A tyrosine stands on one strand of the target, a bacterial DUF4377 domain-containing protein, offering an aromatic ring and a hydroxyl amid a largely polar surface. The binder set against this surface is a nanobody.

Target sequence: MLNKDLKNYLIALAIMVGFVSCQEESPTRAIITVTTSNGAPAYDGANSCKVILSQQGQINSAGNESNVYKMDYTSSNGSVEFEFVNEAILNIDVEYTTGNDIYTAESVIKLVREELVRKTVVVN

Starting nanobody: EVQLVESGGGLVQTGDSLRLSCAASGSTFNILLMAWFRQAPGKQRELVARVWLDGDIYYADFAKVRFTISRDTAKQTVYLQMSSLRPEDTAVYYCAVKVRLKDYWGQGTQVTVSS

Co-folded model of the target and the binder:
């Protein structure tokens, strides 16, 4: 009897948590990973990479003009995550400064609404 | 499509100051990066300073103390304030900008520093 009541409570709680999760829009996310040509993270023990995601001129698939500019630095594993409201096609600009050297790379990422998209960019 | 107009170069004396300007026109897009390069006679073109749209600034070692880069995003203009000029600063100074995935270069402005 207690076990049946507890089971029904847990099932109802799980349903409510599931409905809340399904009705909350999951964030649109991107993970950018920056590597050297050898496949290692672009990290020298002190310096990581500047990553810029931007959109210029073109409207995302939702039909809205987007003036997106987000910047962050990779962690020591070479990766960085960004959150967005809408899907978009974004430019990726990467700048890795190590010692007296500056390495850059450019790429493009297509964000998918409410999904995580991953992109690896190689700096040479 | 993007045009860069540099100004402010000229002949000055050692110890003088000079302000370079570069105005970008013809872009319907934000300019992500604005930069100054220089090329002395017989030398490779070298970065002086650059500034991203977010305001992040980098200076080459020779420029850190004496030069200041700034940008006016509304005017799409980048400036280089050069102080305590020396004969070794004599070069053609180039404006460069990044719009989307393409770089644009100005024609350059001559800076000559006499002894």
């Amino acid at each position: 009897m207690l076990n049946k009541d507890l089971k029904n409570y847990l099932i109802a709680l799980a349903i409510m948590v599931g409905f809340v999760s399904c009705q909350e829009e999951s964030p649109t996310r991107a993970i950018i990973t920056v590597t050297t040509s050898n496949g290692a993270p672009a990290y020298d023990g002190a310096n990581s990479c500047k990553v810029i995601l931007s959109q210029q001129g073109q409207i995302n698939s939702a039909g809205n003009e987007s003036n997106v500019y987000k910047m962050d630095y990779t962690s020591s594993n070479g990766s960085v995550e960004f959150e967005f409201v809408n899907e978009a096609i974004l430019n990726i600009d990467v700048e890795y400064t190590t010692g007296n050297d500056i390495y850059t790379a450019e790429s493009v990422i297509k964000l998918v609404r409410e999904e995580l998209v991953r992109k690896t960019v190689v700096v040479n | 499509e993007v045009q860069l107009v540099e100004s402010g170069g000229g002949l000055v004396q050692t110890g003088d100051s000079l302000r370079l300007s570069c105005a970008a026109s013809g872009s319907t897009f934000n300019i992500l990066l604005m930069a100054w390069f220089r090329q002395a006679p017989g030398k490779q073109r070298e970065l002086v300073a650059r500034v991203w749209l977010d305001g992040d600034i980098y200076y080459a070692d020779f420029a850190k103390v004496r030069f200041t880069i700034s940008r006016d995003t509304a005017k799409q203009t980048v400036y280089l304030q050069m102080s305590s000029l020396r004969p070794e600063d004599t070069a053609v100074y180039y404006c460069a900008v990044k719009v989307r995935l393409k770089d644009y270069w100005g024609q350059g402005t001559q800076v000559t520093v006499s002894s």

Every structure and every effect on binding described here is predicted by computation, not measured. Numbering runs sequentially along each chain and follows no antibody scheme.

At the start, that tyrosine, Tyr69, meets the binder's Leu32 in CDR1 and Leu53 and Asp54 in CDR2. CDR2 also forms salt bridges with target Lys50 and Glu95, while CDR3 reaches target Gln56 and Glu106.

## Trial 1: Positions 53 and 98

The binder's edits are Leu53 to Ser and Lys98 to Arg. The leucine rests on target Tyr69, and the CDR3 lysine pairs with target Glu106. Predicted affinity falls sharply from that of the starting design, and no reliable binding pose emerges. Lost hydrophobic cover or the bulkier cation could be responsible.

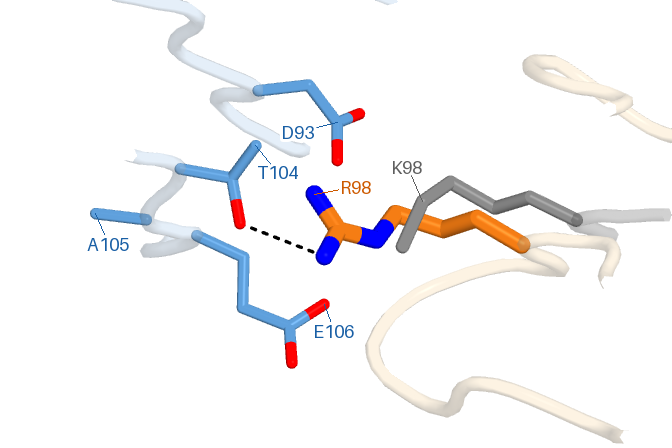
Lys98 to Arg near target Asp93 and Glu106, with the old side chain gray, the new one orange and target residues blue. Throughout, dashed lines are the polar contacts of just the one model drawn; some don't hold up in repeat predictions, and the text doesn't count them.

## Trial 2: Position 28

Thr28 to Asn alters a CDR1 residue with no lasting target contact. Predicted binding is essentially unchanged, so the starting design stays. Asn28 forms a backbone-to-backbone hydrogen bond with target Ile59, and Phe29 reaches target Gln58, but these contacts bring no evident benefit.

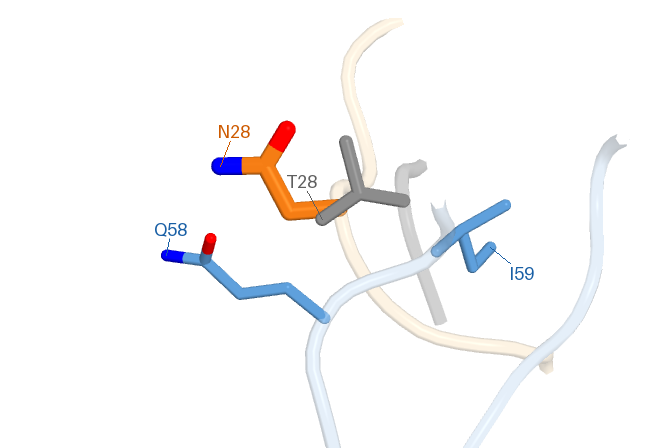
Thr28 to Asn beside target Gln58 and Ile59.

## Trial 3: Positions 56 and 58

Asp56 to Gln and Tyr58 to Leu both lie in CDR2, where the aspartate pairs with target Lys50 and the tyrosine lies against target Thr97 and Ile102. The variant greatly underperforms in silico and cannot be placed with confidence. Losing either the charge or the broad ring might explain this.

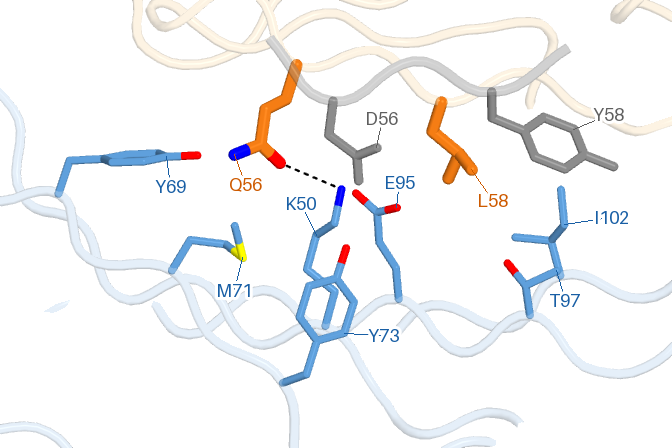
Asp56 to Gln and Tyr58 to Leu, with target Lys50, Glu95, Thr97 and Ile102.

## Trial 4: Positions 32 and 100

Leu32 to Ile in CDR1 accompanies Arg100 to Ser in CDR3. Both old residues touch target Gln56, and the leucine also meets Tyr69. Predicted affinity rises greatly, and both edits are carried forward.

Ile32 keeps the Tyr69 contact, Ser100 hydrogen-bonds to target Asn91, and binder Asn30 gains a hydrogen bond to the backbone of target Gln55, although CDR2 loses some packing. A small hydroxyl may suit this polar patch better than a long, flexible cation, and the beta-branched isoleucine may steady CDR1. Their contributions cannot be separated.

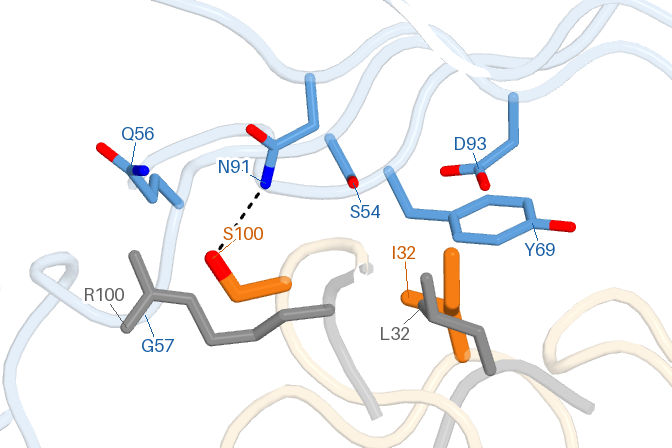
Leu32 to Ile and Arg100 to Ser, with target Gln56, Tyr69 and Asn91.

## Trial 5: Positions 29 and 53

Phe29 to Tyr changes a CDR1 residue that now lacks a steady contact, while Leu53 to Asp changes one lying on target Tyr69. Predicted binding is far weaker than for the best design so far, with no dependable pose. A carboxylate is plausibly a poor substitute for leucine against an aromatic ring, though Tyr29 may contribute.

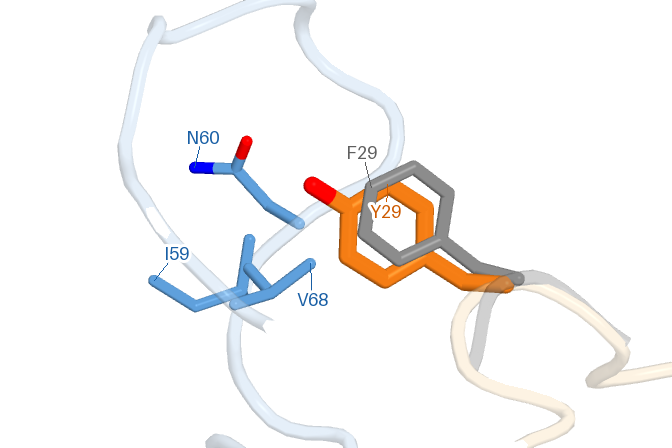
Phe29 to Tyr, laid onto the earlier design's pose, near target Ile59, Asn60 and Val68.

## Trial 6: Position 54

Asp54 to Asn edits a residue that forms a salt bridge with target Lys50 and both packs against and hydrogen-bonds to Tyr69. The variant is expected to be a much weaker binder, and its placement is uncertain. Because asparagine keeps nearly the same shape, this single edit points to the charged carboxylate as the feature that matters.

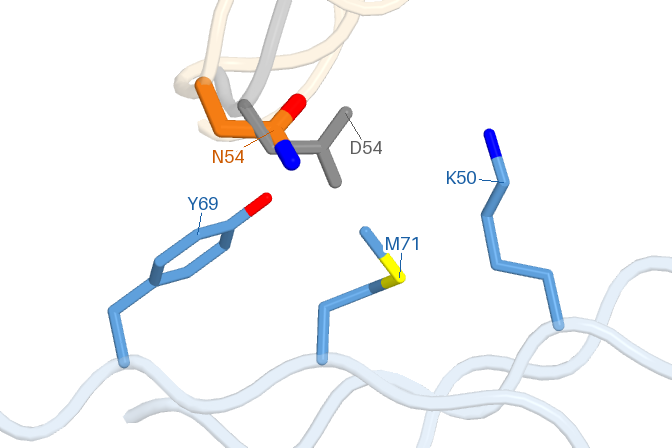
Asp54 to Asn beside target Lys50, Tyr69 and Met71.

## Trial 7: Positions 56 and 100

Asp56 to Glu lengthens a partner of target Lys50, and Ser100 to Tyr enlarges the partner of target Asn91. Predicted affinity is far lower, and no convincing complex forms. Charge is preserved, so the likely cause is geometric: a displaced carboxylate, a crowded ring, or both.

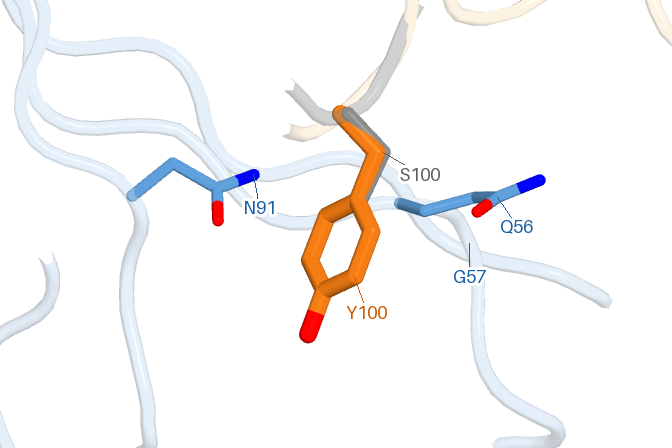
Ser100 to Tyr near target Gln56, Gly57 and Asn91.

## Trial 8: Positions 50 and 52

The CDR2 edits are Arg50 to Lys and Trp52 to Lys. The arginine pairs with target Glu95, while the tryptophan covers target Lys50, Ile52 and Glu95 and hydrogen-bonds to the last. In silico, the variant underperforms by a wide margin, leaving no trustworthy pose. Lysine probably cannot replace the flat indole surface, and target Lys50 may repel it.

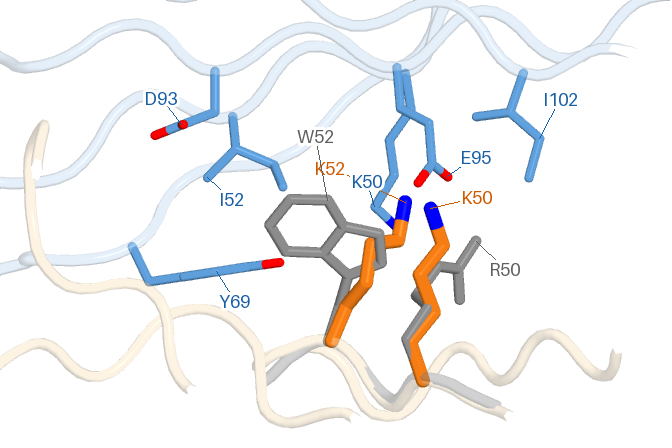
Arg50 to Lys and Trp52 to Lys, laid onto the earlier pose, with target Lys50, Ile52 and Glu95.

## Trial 9: Positions 50 and 54

Arg50 to His replaces the salt-bridge partner of target Glu95, and Asp54 to Thr replaces a partner of target Lys50 and Tyr69. Predicted affinity falls steeply, and the pose is unresolved. Two largely neutral side chains presumably forfeit both ion pairs.

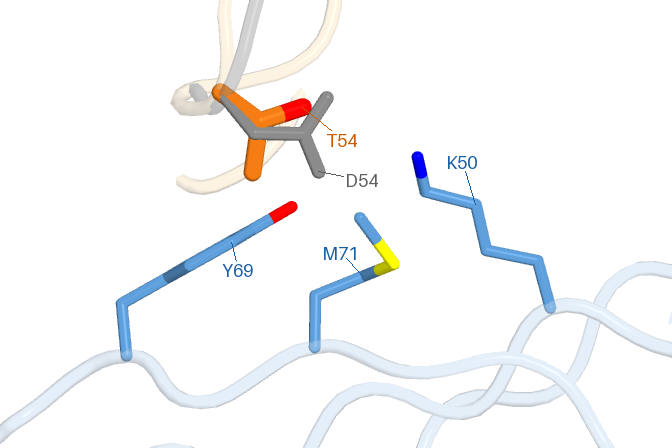
Asp54 to Thr, laid onto the earlier pose, beside target Lys50 and Tyr69.

## Trial 10: Positions 100 and 101

In CDR3, Ser100 to Asn comes with Leu101 to Ala. The serine hydrogen-bonds to target Asn91, and the leucine leans on Asn91 and Glu106. Predicted affinity holds about level, and neither edit is kept. The new asparagine lies against target Gln56, while the alanine only grazes the leucine's partners, suggesting that bulk at 101 is dispensable.

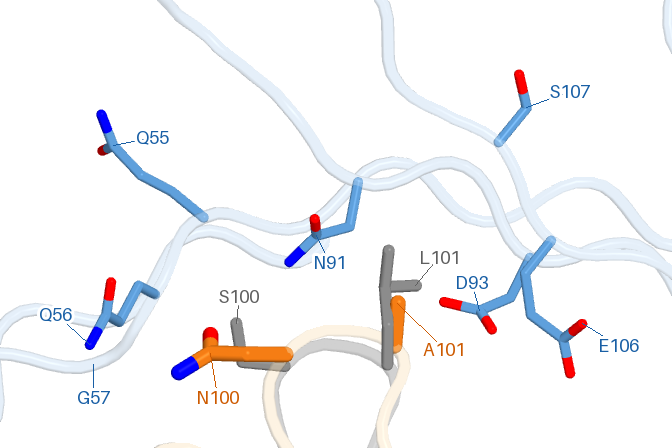
Ser100 to Asn and Leu101 to Ala, with target Gln56, Asn91 and Glu106.

## Trial 11: Positions 52 and 54

Trp52 to Asn replaces the ring over target Lys50, Ile52 and Glu95, and Asp54 to Lys reverses a charge beside Lys50 and Tyr69. Much weaker binding is predicted, without a credible pose. Repulsion between lysines and lost packing are both likely causes.

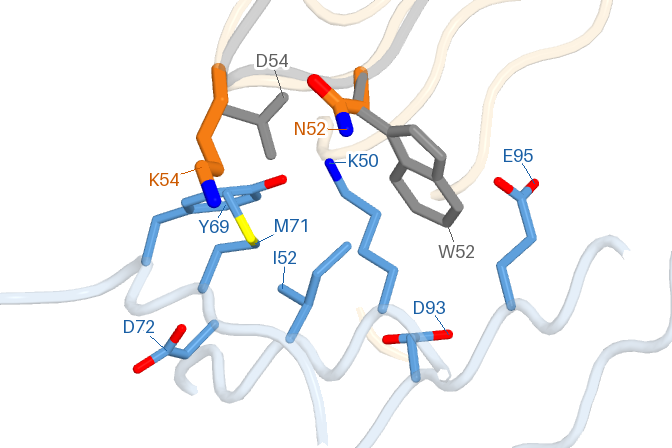
Trp52 to Asn and Asp54 to Lys, laid onto the earlier pose, with target Lys50, Ile52, Tyr69 and Glu95.

## Trial 12: Positions 29 and 101

Phe29 to Ser removes a ring with no steady partner, and Leu101 to Pro changes the residue against target Asn91 and Glu106. The variant outperforms the best design so far in silico and takes its place.

Ser29 hydrogen-bonds to target Glu65 and, through its backbone, to Asn67. Pro101 only brushes target Asn91, but Ser100 now holds Asn91 by packing and a backbone hydrogen bond, and its side chain bonds to target Asp93. Serine may suit the polar target loop, proline may restrain CDR3, or both may help.

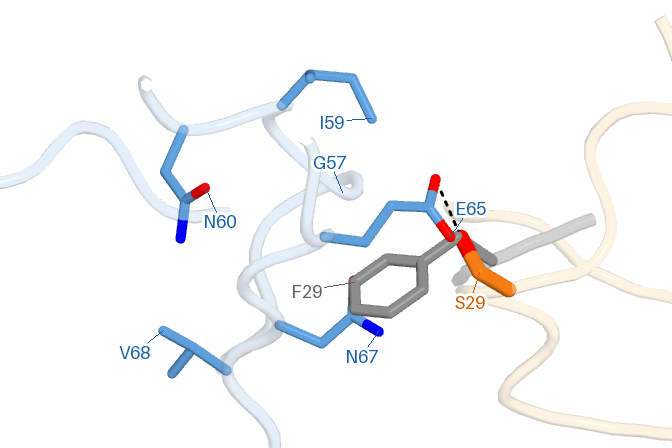
Phe29 to Ser near target Ile59, Glu65 and Asn67.

## Trial 13: Position 28

Thr28 to Asn returns, with the threonine still making no steady contact. This time predicted affinity rises, and the edit is kept. Asn28 lies against target Ile59 and bonds through its backbone to Gln56. Binder Asn30 gains contact with target Asn67 and a hydrogen bond to the Val68 backbone, while Ser29 loses its bond to Asn67. The contrast with trial 2 suggests that the intervening edits change how CDR1 can settle.

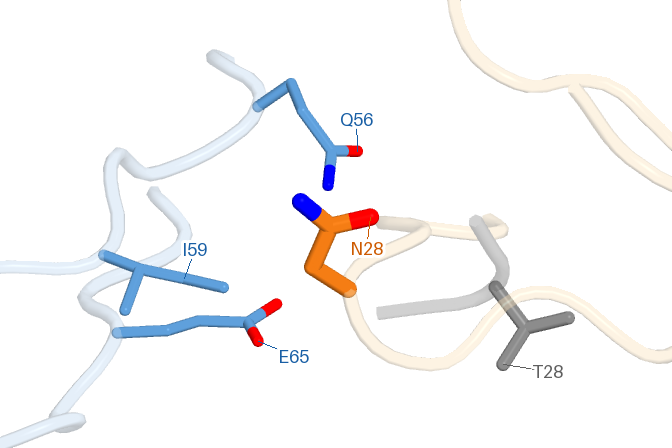
Thr28 to Asn, with the old binder laid onto the new pose, near target Gln56, Ile59 and Glu65.

## Trial 14: Positions 30 and 52

Asn30 to Asp alters a residue hydrogen-bonded to target Gln55, Gln56 and Val68, and Trp52 to Ile replaces the ring on target Lys50, Ile52 and Glu95. Predicted binding is far weaker, and no pose is secure. Aspartate cannot donate the amide's hydrogen bonds and isoleucine lacks the indole's breadth, so either could be the cause.

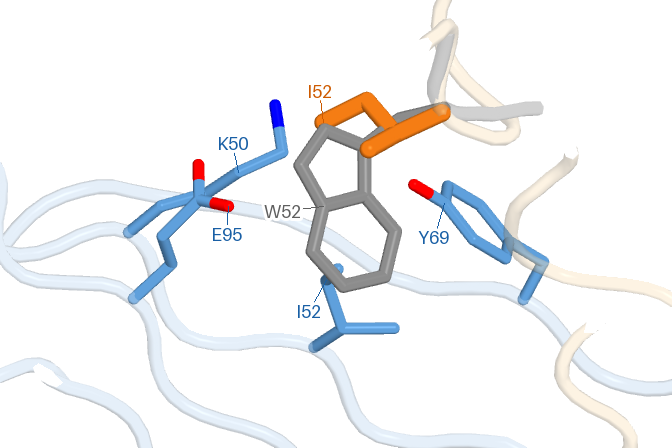
Trp52 to Ile, laid onto the earlier pose, with target Lys50, Ile52 and Glu95.

## Trial 15: Positions 28 and 29

Asn28 to Ser is paired with Ser29 to Arg. The asparagine contacts target Gln56 and Ile59, whereas Ser29 now only skims Gln56 and Asn67. Predicted affinity is lower. Ser28 scarcely reaches target Glu65, and Arg29 rests on target Gln55 and Gly57. Binder Asn30 loses its bonds to the Gln55 and Val68 backbones, which may outweigh the new packing.

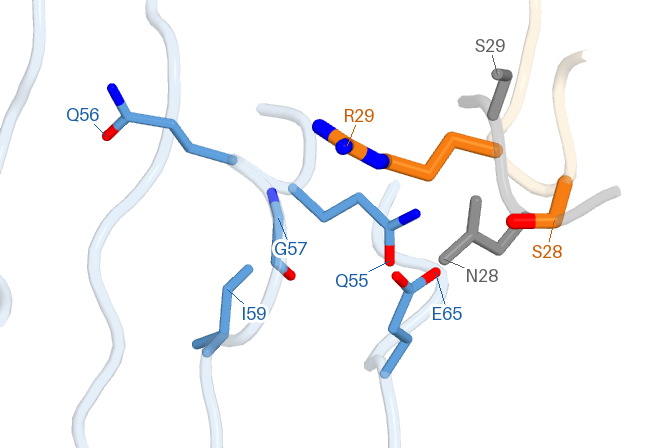
Asn28 to Ser and Ser29 to Arg, with target Gln55, Gly57, Ile59 and Glu65.

## Trial 16: Positions 28 and 32

Asn28 to Thr and Ile32 to Leu restore two starting residues, the first at target Gln56 and Ile59, the second at Tyr69 and Asp93. The result is expected to be a weaker binder. Thr28 has no stable partner, Leu32 keeps only Tyr69, and the hydrogen bonds from Asn30 to target Val68 and from Asp54 to Tyr69 disappear. Undoing trial 13 could suffice to explain this, so the leucine's share is uncertain.

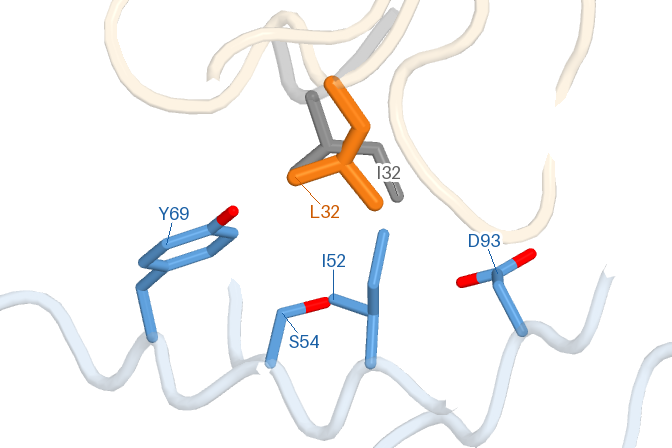
Ile32 to Leu among target Ile52, Ser54, Tyr69 and Asp93.

## Trial 17: Positions 56 and 58

Asp56 to Asn neutralizes a residue paired with target Lys50 but close to the like charge of Glu95, and Tyr58 to Ile changes the contact with target Ile102. Predicted affinity falls a long way. Ile58 still meets Ile102, but Asn56 hardly reaches Lys50, and the framework residue Asp61 loses its hydrogen bond to target Asn100. The salt bridge may be worth more than any relief from repulsion, though the missing ring could also count.

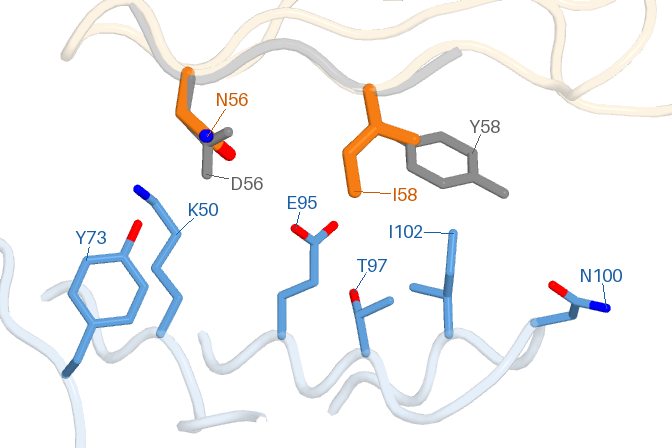
Asp56 to Asn and Tyr58 to Ile, with target Lys50, Glu95, Asn100 and Ile102.

## Trial 18: Position 32

Ile32 to Pro edits the residue against target Tyr69 and Asp93. The variant underperforms heavily in silico. Proline touches target Gln56 and Tyr69, yet Asn28 loses its hold on Gln56 and Ile59, and Asn30 its bond to target Gln55. Proline's constrained backbone probably distorts the preceding stretch of CDR1.

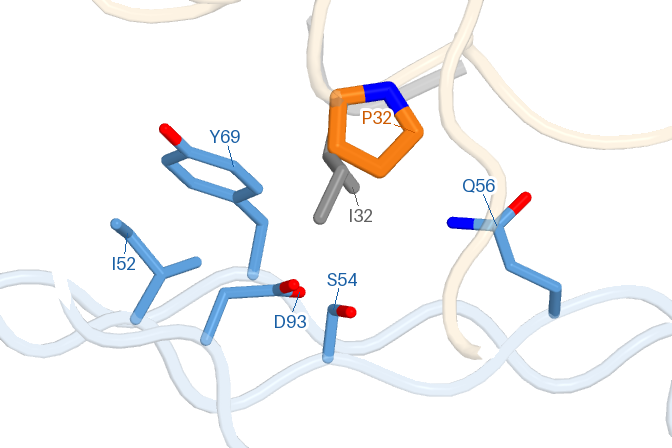
Ile32 to Pro near target Gln56, Tyr69 and Asp93.

## Trial 19: Positions 32 and 53

Ile32 to Val and Leu53 to Lys change two residues on target Tyr69, the first also touching Asp93. Predicted binding is weaker. Both new side chains still meet Tyr69, but Val32 no longer reaches Asp93, and Asn28 and Asn30 each give up a contact with target Gln56. The shorter valine may loosen CDR1, while lysine's aliphatic stem may only partly mimic leucine.

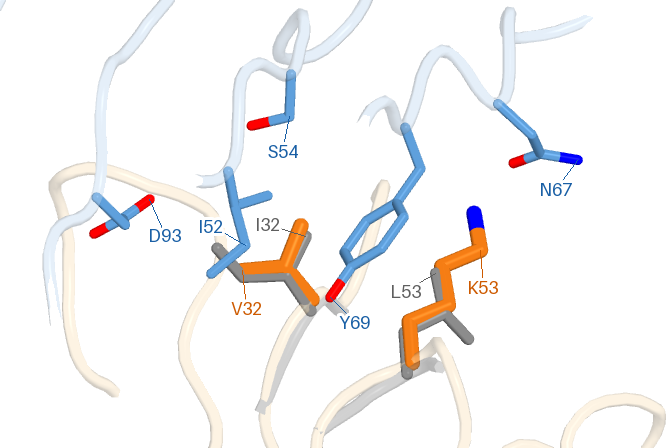
Ile32 to Val and Leu53 to Lys, with target Asn67, Tyr69 and Asp93.

## What the predictions favor

The best design overall is that of trial 13, whose predicted affinity is far higher than at the start. It carries Thr28 to Asn, Phe29 to Ser, Leu32 to Ile, Arg100 to Ser and Leu101 to Pro.

Final nanobody: EVQLVESGGGLVQTGDSLRLSCAASGSNSNIILMAWFRQAPGKQRELVARVWLDGDIYYADFAKVRFTISRDTAKQTVYLQMSSLRPEDTAVYYCAVKVSPKDYWGQGTQVTVSS

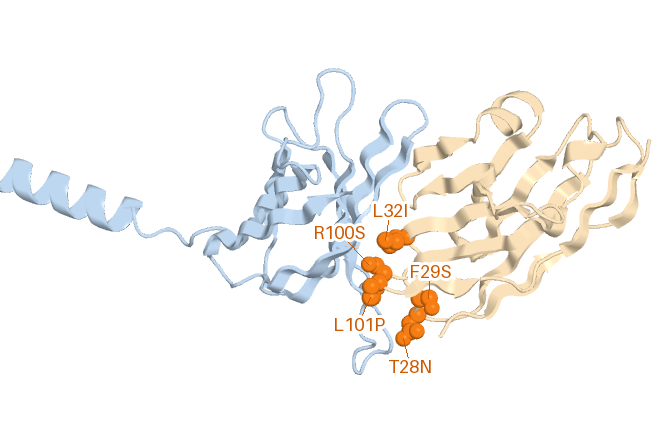
The final complex, with the target pale blue, the binder pale orange and side chains that differ from the start as orange spheres.

The predictions favor a CDR2 that complements target Lys50, Tyr69 and Glu95. The clearest requirement is the carboxylate of binder Asp54. Paired edits also support, less directly, Arg50 and Asp56 for salt bridges, aromatic rings at 52 and 58, and a hydrophobic Leu53.

Around this core, they favor a polar CDR1, with Asn28 and Asn30 hydrogen-bonding around target Gln56, a small Ser29 between them, and an aliphatic Ile32 against Tyr69. In CDR3, the favored design pairs Lys98 with target Asp93 and Glu106 and sets a small polar residue at 100 beside target Asn91, while 101 appears to need little bulk. The predictions argue against neutralizing the CDR2 charges, replacing its rings, placing proline at 32, or disturbing the hydrogen bonds of Asn30.